Refining a nanobody against glutathione-specific gamma-glutamylcyclotransferase

The target, a chordate glutathione-specific gamma-glutamylcyclotransferase: MWIFGYGSLIWSVDFPYQKKMTGHIKGFSRRFWQGSIRYRGNPAKPGRVVTLVKDPEDCVWGVAYQLPEKNLDGILEHLAFRENIYHKESVPFYPVDPSTQPFGVMVHVSVKNENNPHYLGPASLEDMSHQIVQSSGCAGRNSEYVYKLAEFMRTEAPDKQDDQLYNLERMVREREANHTE

The starting nanobody: EVQLLESGGGLVQAGDSLRLSCAASGRTVRRFVFGWFRQAPGKEREFVAAIIWIIGTTYYADSVKGRFTISRDNAKNTVYLQMNSLKPEDTAIYYCAAVDGGDVAAIKQAEYVDYWGQGTQVTVSS

The two are predicted to dock like this:
Amino acid sequence: MWIFGYGSLIWSVDFPYQKKMTGHIKGFSRRFWQGSIRYRGNPAKPGRVVTLVKDPEDCVWGVAYQLPEKNLDGILEHLAFRENIYHKESVPFYPVDPSTQPFGVMVHVSVKNENNPHYLGPASLEDMSHQIVQSSGCAGRNSEYVYKLAEFMRTEAPDKQDDQLYNLERMVREREANHTE
Amino acid sequence: EVQLLESGGGLVQAGDSLRLSCAASGRTVRRFVFGWFRQAPGKEREFVAAIIWIIGTTYYADSVKGRFTISRDNAKNTVYLQMNSLKPEDTAIYYCAAVDGGDVAAIKQAEYVDYWGQGTQVTVSS
Repeated sequence: MWIFGYGSLIWSVDFPYQKKMTGHIKGFSRRFWQGSIRYRGNPAKPGRVVTLVKDPEDCVWGVAYQLPEKNLDGILEHLAFRENIYHKESVPFYPVDPSTQPFGVMVHVSVKNENNPHYLGPASLEDMSHQIVQSSGCAGRNSEYVYKLAEFMRTEAPDKQDDQLYNLERMVREREANHTE
Repeated sequence: EVQLLESGGGLVQAGDSLRLSCAASGRTVRRFVFGWFRQAPGKEREFVAAIIWIIGTTYYADSVKGRFTISRDNAKNTVYLQMNSLKPEDTAIYYCAAVDGGDVAAIKQAEYVDYWGQGTQVTVSS
């Protein structure tokens, strides 16, 4: 079984895996529409983390992980605790390595429903950057999350233009620099 | 509700080994991350080690890597800290800690810990 990480799973892996591969999935866009009240925020100042939205014209870069058979049910249960979403979808994954053929991966998507009361949905980049700069949780500052994701994209997918992410990063960095002044 | 009960502390010489135990009682521990903190006199509690109960993944503070081992026994709902090659600077009260919800980031920070044990004293003489 393979799972696809497109947010913090790119850099924060607490489960064993057999293989990992960088690549992308198609038909989705990455959006900072999921609220975070534990890892990157708290209930009074929720943070923003990424989910996927359907978009036939776009793709999302990330990392696929092959889960071991040993304790697979325990690993999947652990991921369910860690992920605040319960919508799962199997999609084709396209490795960056051209010698590897596309294969199916499981993706976890947070959606707006009664089981996800912290789904925030769309907002202006101005409002999102303001919210992100003032939010932190047990995993650290919400701004750090944005910076780590942008660094991954610049390093591993330099040819992919992700205007939402890079514009958000720029605005968050500008707000943090002004707080230093 | 969960109760944590530490045991196994004591006085030992530098270079000795000691094993701490933390028995968890009450509700199921399946969702928990367990850890050990320690507090030397006049200092804040500092993270020592953690284990994700359901998958067994472990983490260590740099100061104890290679000397300390955290483990668990599913049948006894018990977490252990095996402390080898003890040094005088390991002298502290050791606290068992737990977080409901399975994320290591929370267990590493005392302010996010959900449950604490009463602590057990470890004293390492030179």

The target's site has a helical side (G74, I75, E77, H78, F81, R82) and loops (S12, D14, F15, P16, R38, Y39, N71, G137, C138, A139). The binder, numbered sequentially, meets the helical side mainly through CDR1 and CDR2, and the loops mainly through CDR3. All structures and outcomes here are computed, not measured. Each round makes replacements in the best design so far, called the reference.

Round 1. How do R to W at position 31, I to L at 52 and G to E at 101 alter recognition?

Result: Predicted recognition worsens sharply. In the reference, binder R31 rests on target F81, I52 touches target D14 and H78, and G101 grazes target Y39 and F81. The variant cannot be placed confidently, leaving the cause unclear.

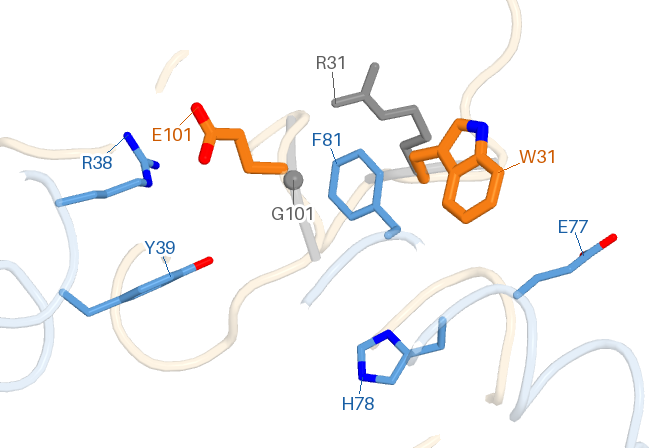
G101E and R31W near target R38, Y39, E77, H78 and F81, with old side chains gray, new ones orange and target residues blue. In every panel, a dashed line is a polar contact in that particular model; the text counts only contacts that most of the models share.

Round 2. Are R to D at position 31, I to S at 54 and A to F at 105 bad news for binding?

Result: Yes, predicted binding suffers badly, and no reliable pose emerges. Binder I54 normally lies against target G74 and E77, and A105 against target C138 and A139. Shrinking one, enlarging the other or reversing the charge at 31 could each be responsible.

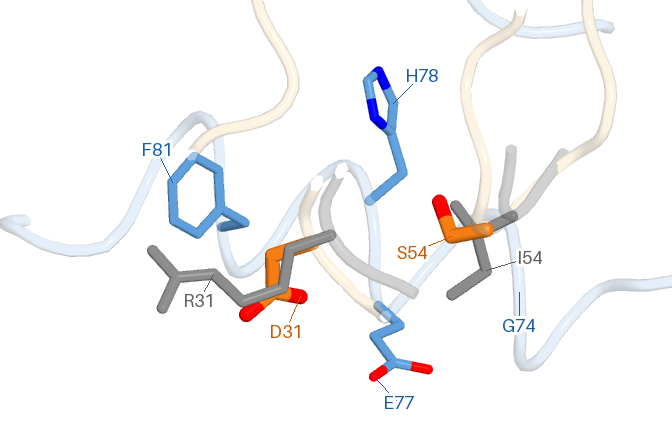
I54S and R31D near target G74, E77, H78 and F81.

Round 3. Which label fits R to H at position 31, D to Y at 103 and Y to A at 112: beneficial, detrimental or neutral?

Result: Roughly neutral in the prediction, so the reference stays. Binder H31 keeps target F81 and adds a hydrogen bond to E77. Binder Y103 keeps target Y39, reaches R82 and A139, and hydrogen-bonds to S12. However, A112 gives up most of tyrosine's contact with target G137 and C138. Gains and losses may cancel.

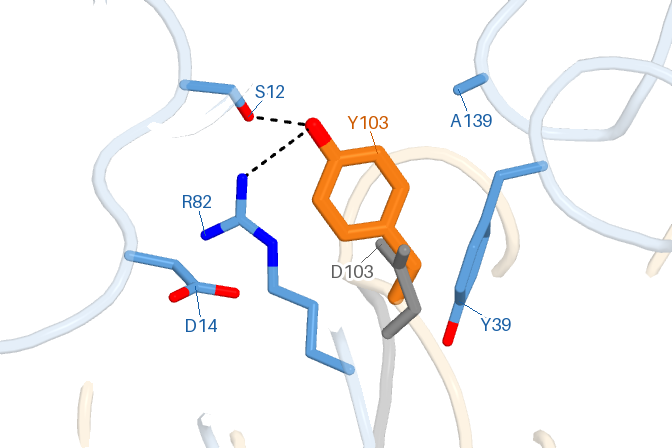
D103Y near target S12, D14, Y39, R82 and A139.

Round 4. Will the variant with G to S at position 101 bind worse?

Result: No, it is predicted to bind about equally and is not kept. Serine hydrogen-bonds to target R38, which glycine does not. R38 also gains a salt bridge to binder D103 but loses its backbone hydrogen bond with D100, suggesting an even exchange of partners.

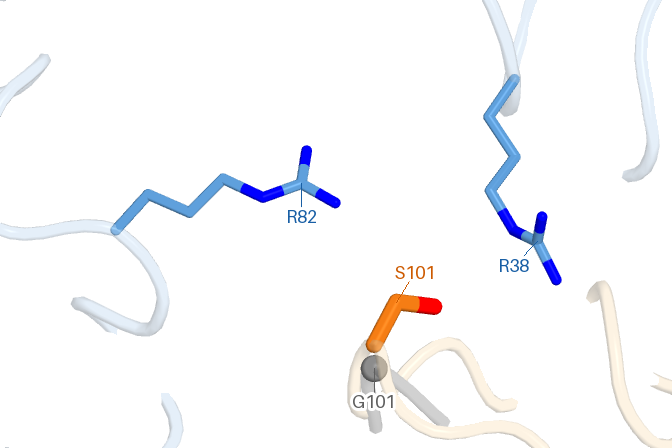
G101S near target R38 and R82.

Round 5. Statement: K to L at position 108 would impair recognition. True?

Result: Not true; predicted recognition improves, and this becomes the reference. Neither residue at this CDR3 position steadily touches the target, and binder D100 loses its bond to target R38. The contacts do not explain the gain.

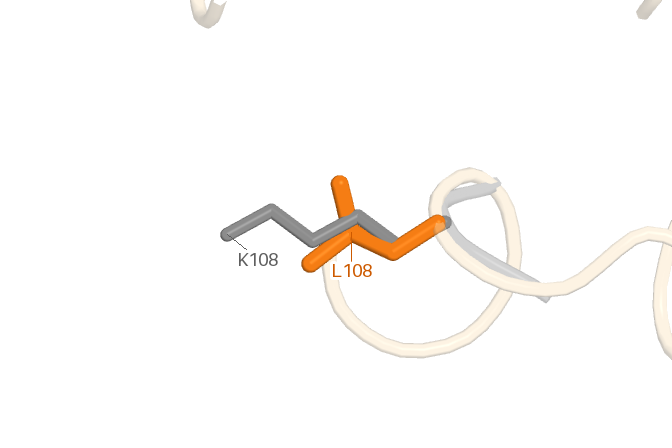
K108L, with no target residue close enough to draw.

Round 6. How do I to N at position 54, A to I at 106 and Y to N at 112 alter recognition?

Result: Predicted recognition worsens greatly. Binder N54 retains the backbone hydrogen bond to target N71 but loses isoleucine's packing against G74, E77 and H78. Binder I106 adds contact with target Y39, and N112 bonds to the C138 backbone while leaving G137. Binder A105 and Q109 lose their hold on C138. Both ends of the interface are disturbed, so blame is uncertain.

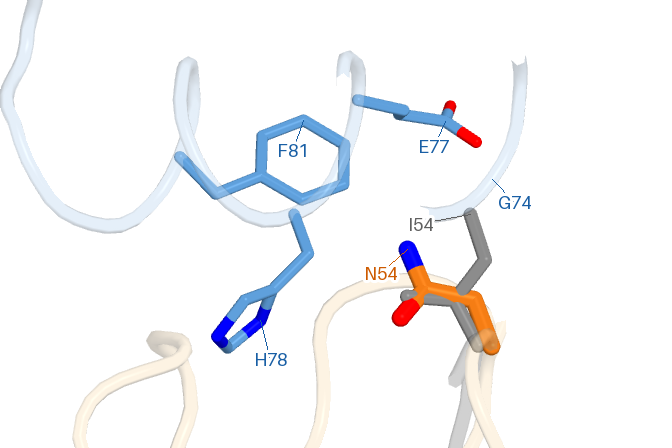
I54N near target G74, E77, H78 and F81.

Round 7. Are T to N at position 28, R to N at 30 and D to F at 103 bad news for binding?

Result: No, predicted binding rises, and all three enter the reference. Binder position 28 makes no steady contact, while 30 trades a salt bridge with target E77 for contact with F81. Binder F103 gives up aspartate's salt bridge to target R38 and lies against both R38 and Y39. Their aliphatic stem and aromatic ring may suit a nonpolar partner, though this replacement is not tested alone.

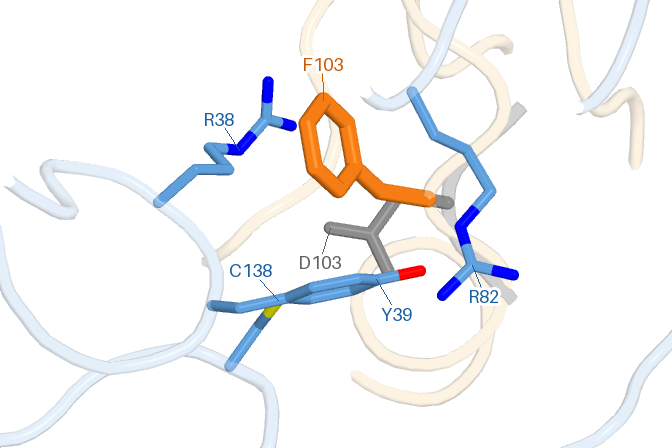
D103F near target R38, Y39, R82 and C138.

Round 8. Which label fits Q to Y at position 109: beneficial, detrimental or neutral?

Result: Strongly detrimental in the prediction, with no dependable pose. Binder Q109 hydrogen-bonds to the backbone of target C138, and a bulky, rigid tyrosine probably cannot reproduce that fit.

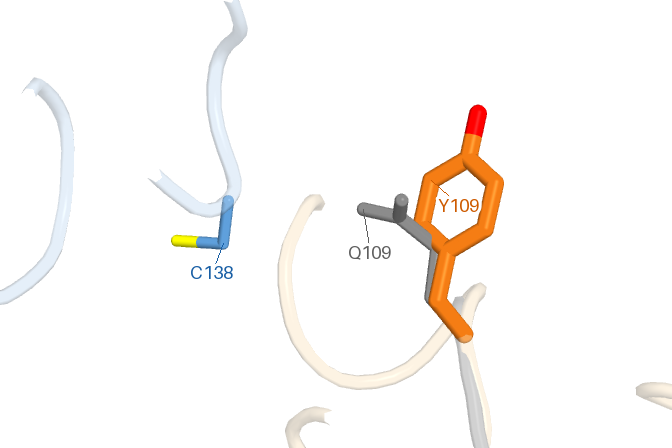
Q109Y laid onto the earlier design's pose, beside target C138.

Round 9. Will the variant with N to G at position 28, Y to D at 112 and D to E at 114 bind worse?

Result: Yes, far worse by prediction. Binder position 28 still makes no steady contact. Binder Y112 covers target G137 and C138 and hydrogen-bonds to G137 and R38, whereas aspartate only grazes C138. Binder E114 loses aspartate's salt bridge to target R38, suggesting that length matters as well as charge.

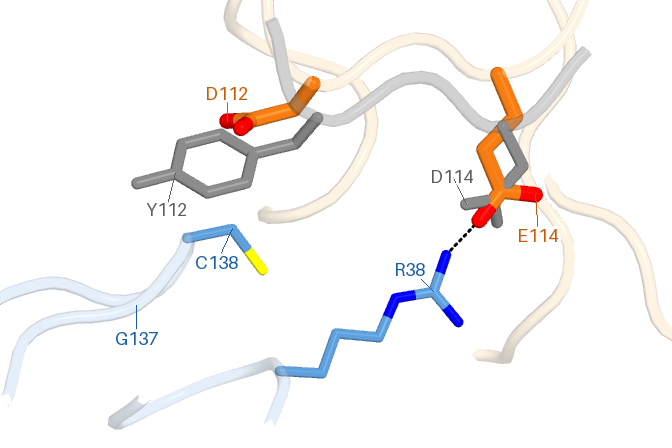
Y112D and D114E near target R38, G137 and C138.

Round 10. Statement: F to Y at position 32, F to I at 103 and A to E at 105 would impair recognition. True?

Result: Not true; predicted recognition improves, and the reference takes all three. Binder position 32 has no steady contact either way, and I103 preserves the packing on target R38 and Y39. Binder E105 keeps alanine's contacts with target C138 and A139, adding Y39 and a hydrogen bond to S12. Its longer reach and polar tip are a plausible, unisolated source of the gain.

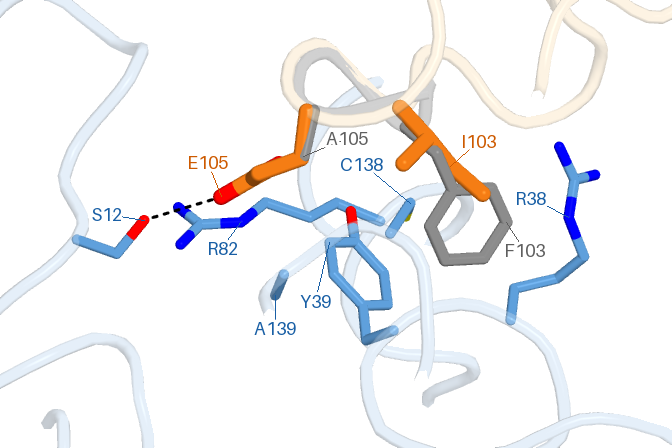
A105E and F103I near target S12, R38, Y39, R82, C138 and A139.

Round 11. How does I to F at position 55 alter recognition?

Result: Predicted recognition worsens. The ring keeps target F15, I75 and H78 and adds P16, but binder I52 loses target D14 and H78, and I54 loses E77. The extra bulk seems to displace its CDR2 neighbours.

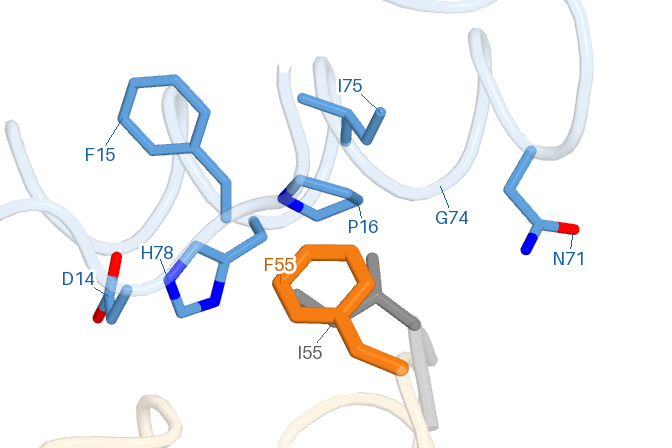
I55F near target D14, F15, P16, N71, G74, I75 and H78.

Round 12. Are R to K at position 31, Y to N at 59 and G to N at 101 bad news for binding?

Result: Yes, predicted binding suffers. Binder K31 still touches target F81, while 59 loses a faint contact with target D14. Binder N101 gains backbone hydrogen bonds with target R38 and Y39 and packs against F81. Yet I103 leaves R38, and E105 leaves Y39 and C138, so the new bonds may cost CDR3 its fit.

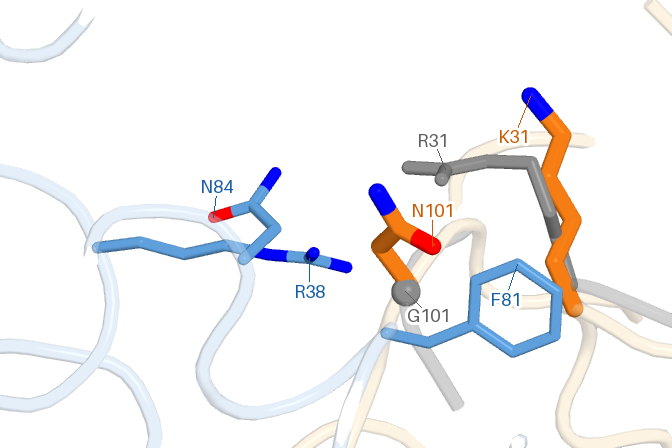
G101N and R31K near target R38, F81 and N84.

Round 13. Which label fits I to V at position 54, I to D at 103 and A to P at 110: beneficial, detrimental or neutral?

Result: Detrimental in the prediction. The shorter binder V54 loses target E77, which N30 picks up. Binder D103 only brushes target R38 and Y39, and position 110 has no steady contact before or after. Reduced nonpolar packing is a plausible cause.

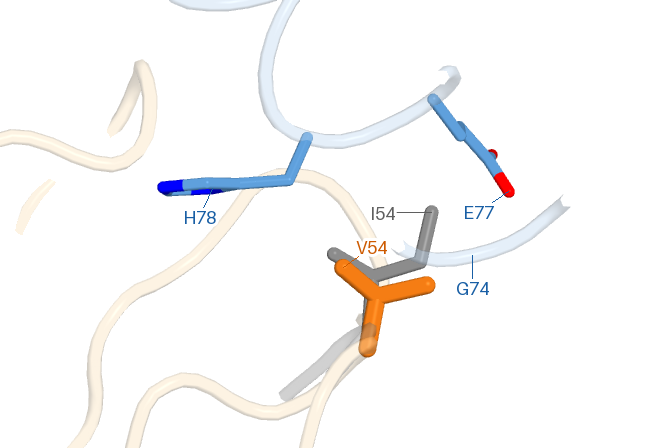
I54V near target G74, E77 and H78.

Round 14. Will the variant with G to F at position 102 bind worse?

Result: Yes, it is predicted to bind much worse. Glycine merely skims target D14 and H78. The ring settles against H78 and F81, but binder I54 loses H78 and V104 loses D14, suggesting too little room for it.

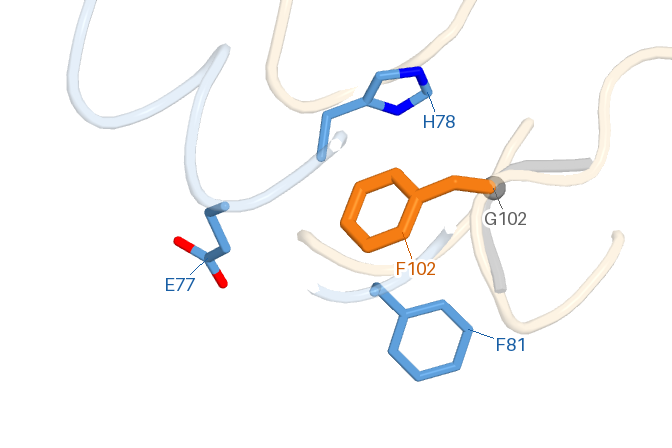
G102F near target E77, H78 and F81.

Round 15. Statement: I to Q at position 54, G to T at 101 and V to N at 104 would impair recognition. True?

Result: True, predicted recognition is severely impaired, and the pose becomes uncertain. Polar residues replace binder I54 on the target helix and V104 against target D14, while threonine adds bulk at 101. Their effects cannot be separated.

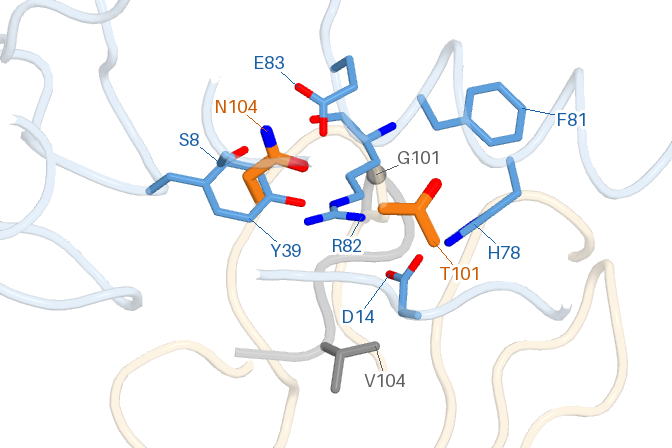
V104N and G101T laid onto the earlier design's pose, near target S8, D14, Y39, H78, F81, R82 and E83.

The best design comes from round 10 and carries N28, N30, Y32, I103, E105 and L108. It is predicted to be far better than the start, with a confidently modelled interface.

Its sequence: EVQLLESGGGLVQAGDSLRLSCAASGRNVNRYVFGWFRQAPGKEREFVAAIIWIIGTTYYADSVKGRFTISRDNAKNTVYLQMNSLKPEDTAIYYCAAVDGGIVEAILQAEYVDYWGQGTQVTVSS

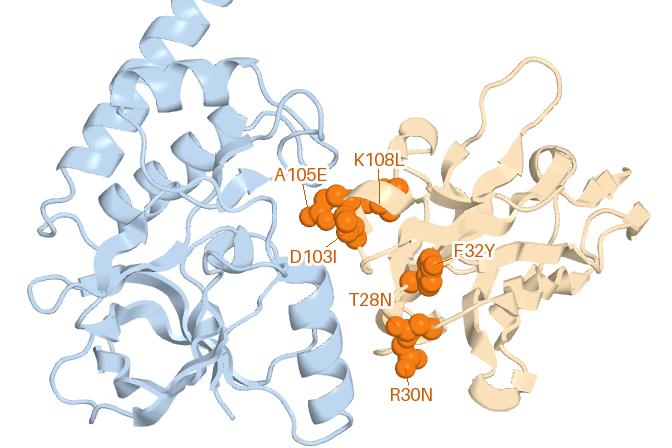
The final complex, with the target pale blue, the binder pale orange and side chains that differ from the start as orange spheres.

What does this target want from a binder? On the helical side, the predictions favor isoleucines at binder positions 52, 54 and 55, covering target D14, F15, G74, I75, E77 and H78, with R31 against target F81. Along the loops, they favor a nonpolar residue at 103 against target R38 and Y39, V104 against D14, and glutamate at 105 reaching S12. Binder A106, Q109 and Y112 hold the target's G137–C138 stretch, and D114 pairs with R38. Leucine at 108 helps for reasons the contacts do not reveal.

The predictions argue most directly against aromatic replacements at 55, 102 and 109. Every variant altering I54 also fares worse, though always with other changes. At 101, serine is tolerated, while larger residues appear only in poorer variants. Overall, the predictions favor new contacts that leave the neighbouring packing intact.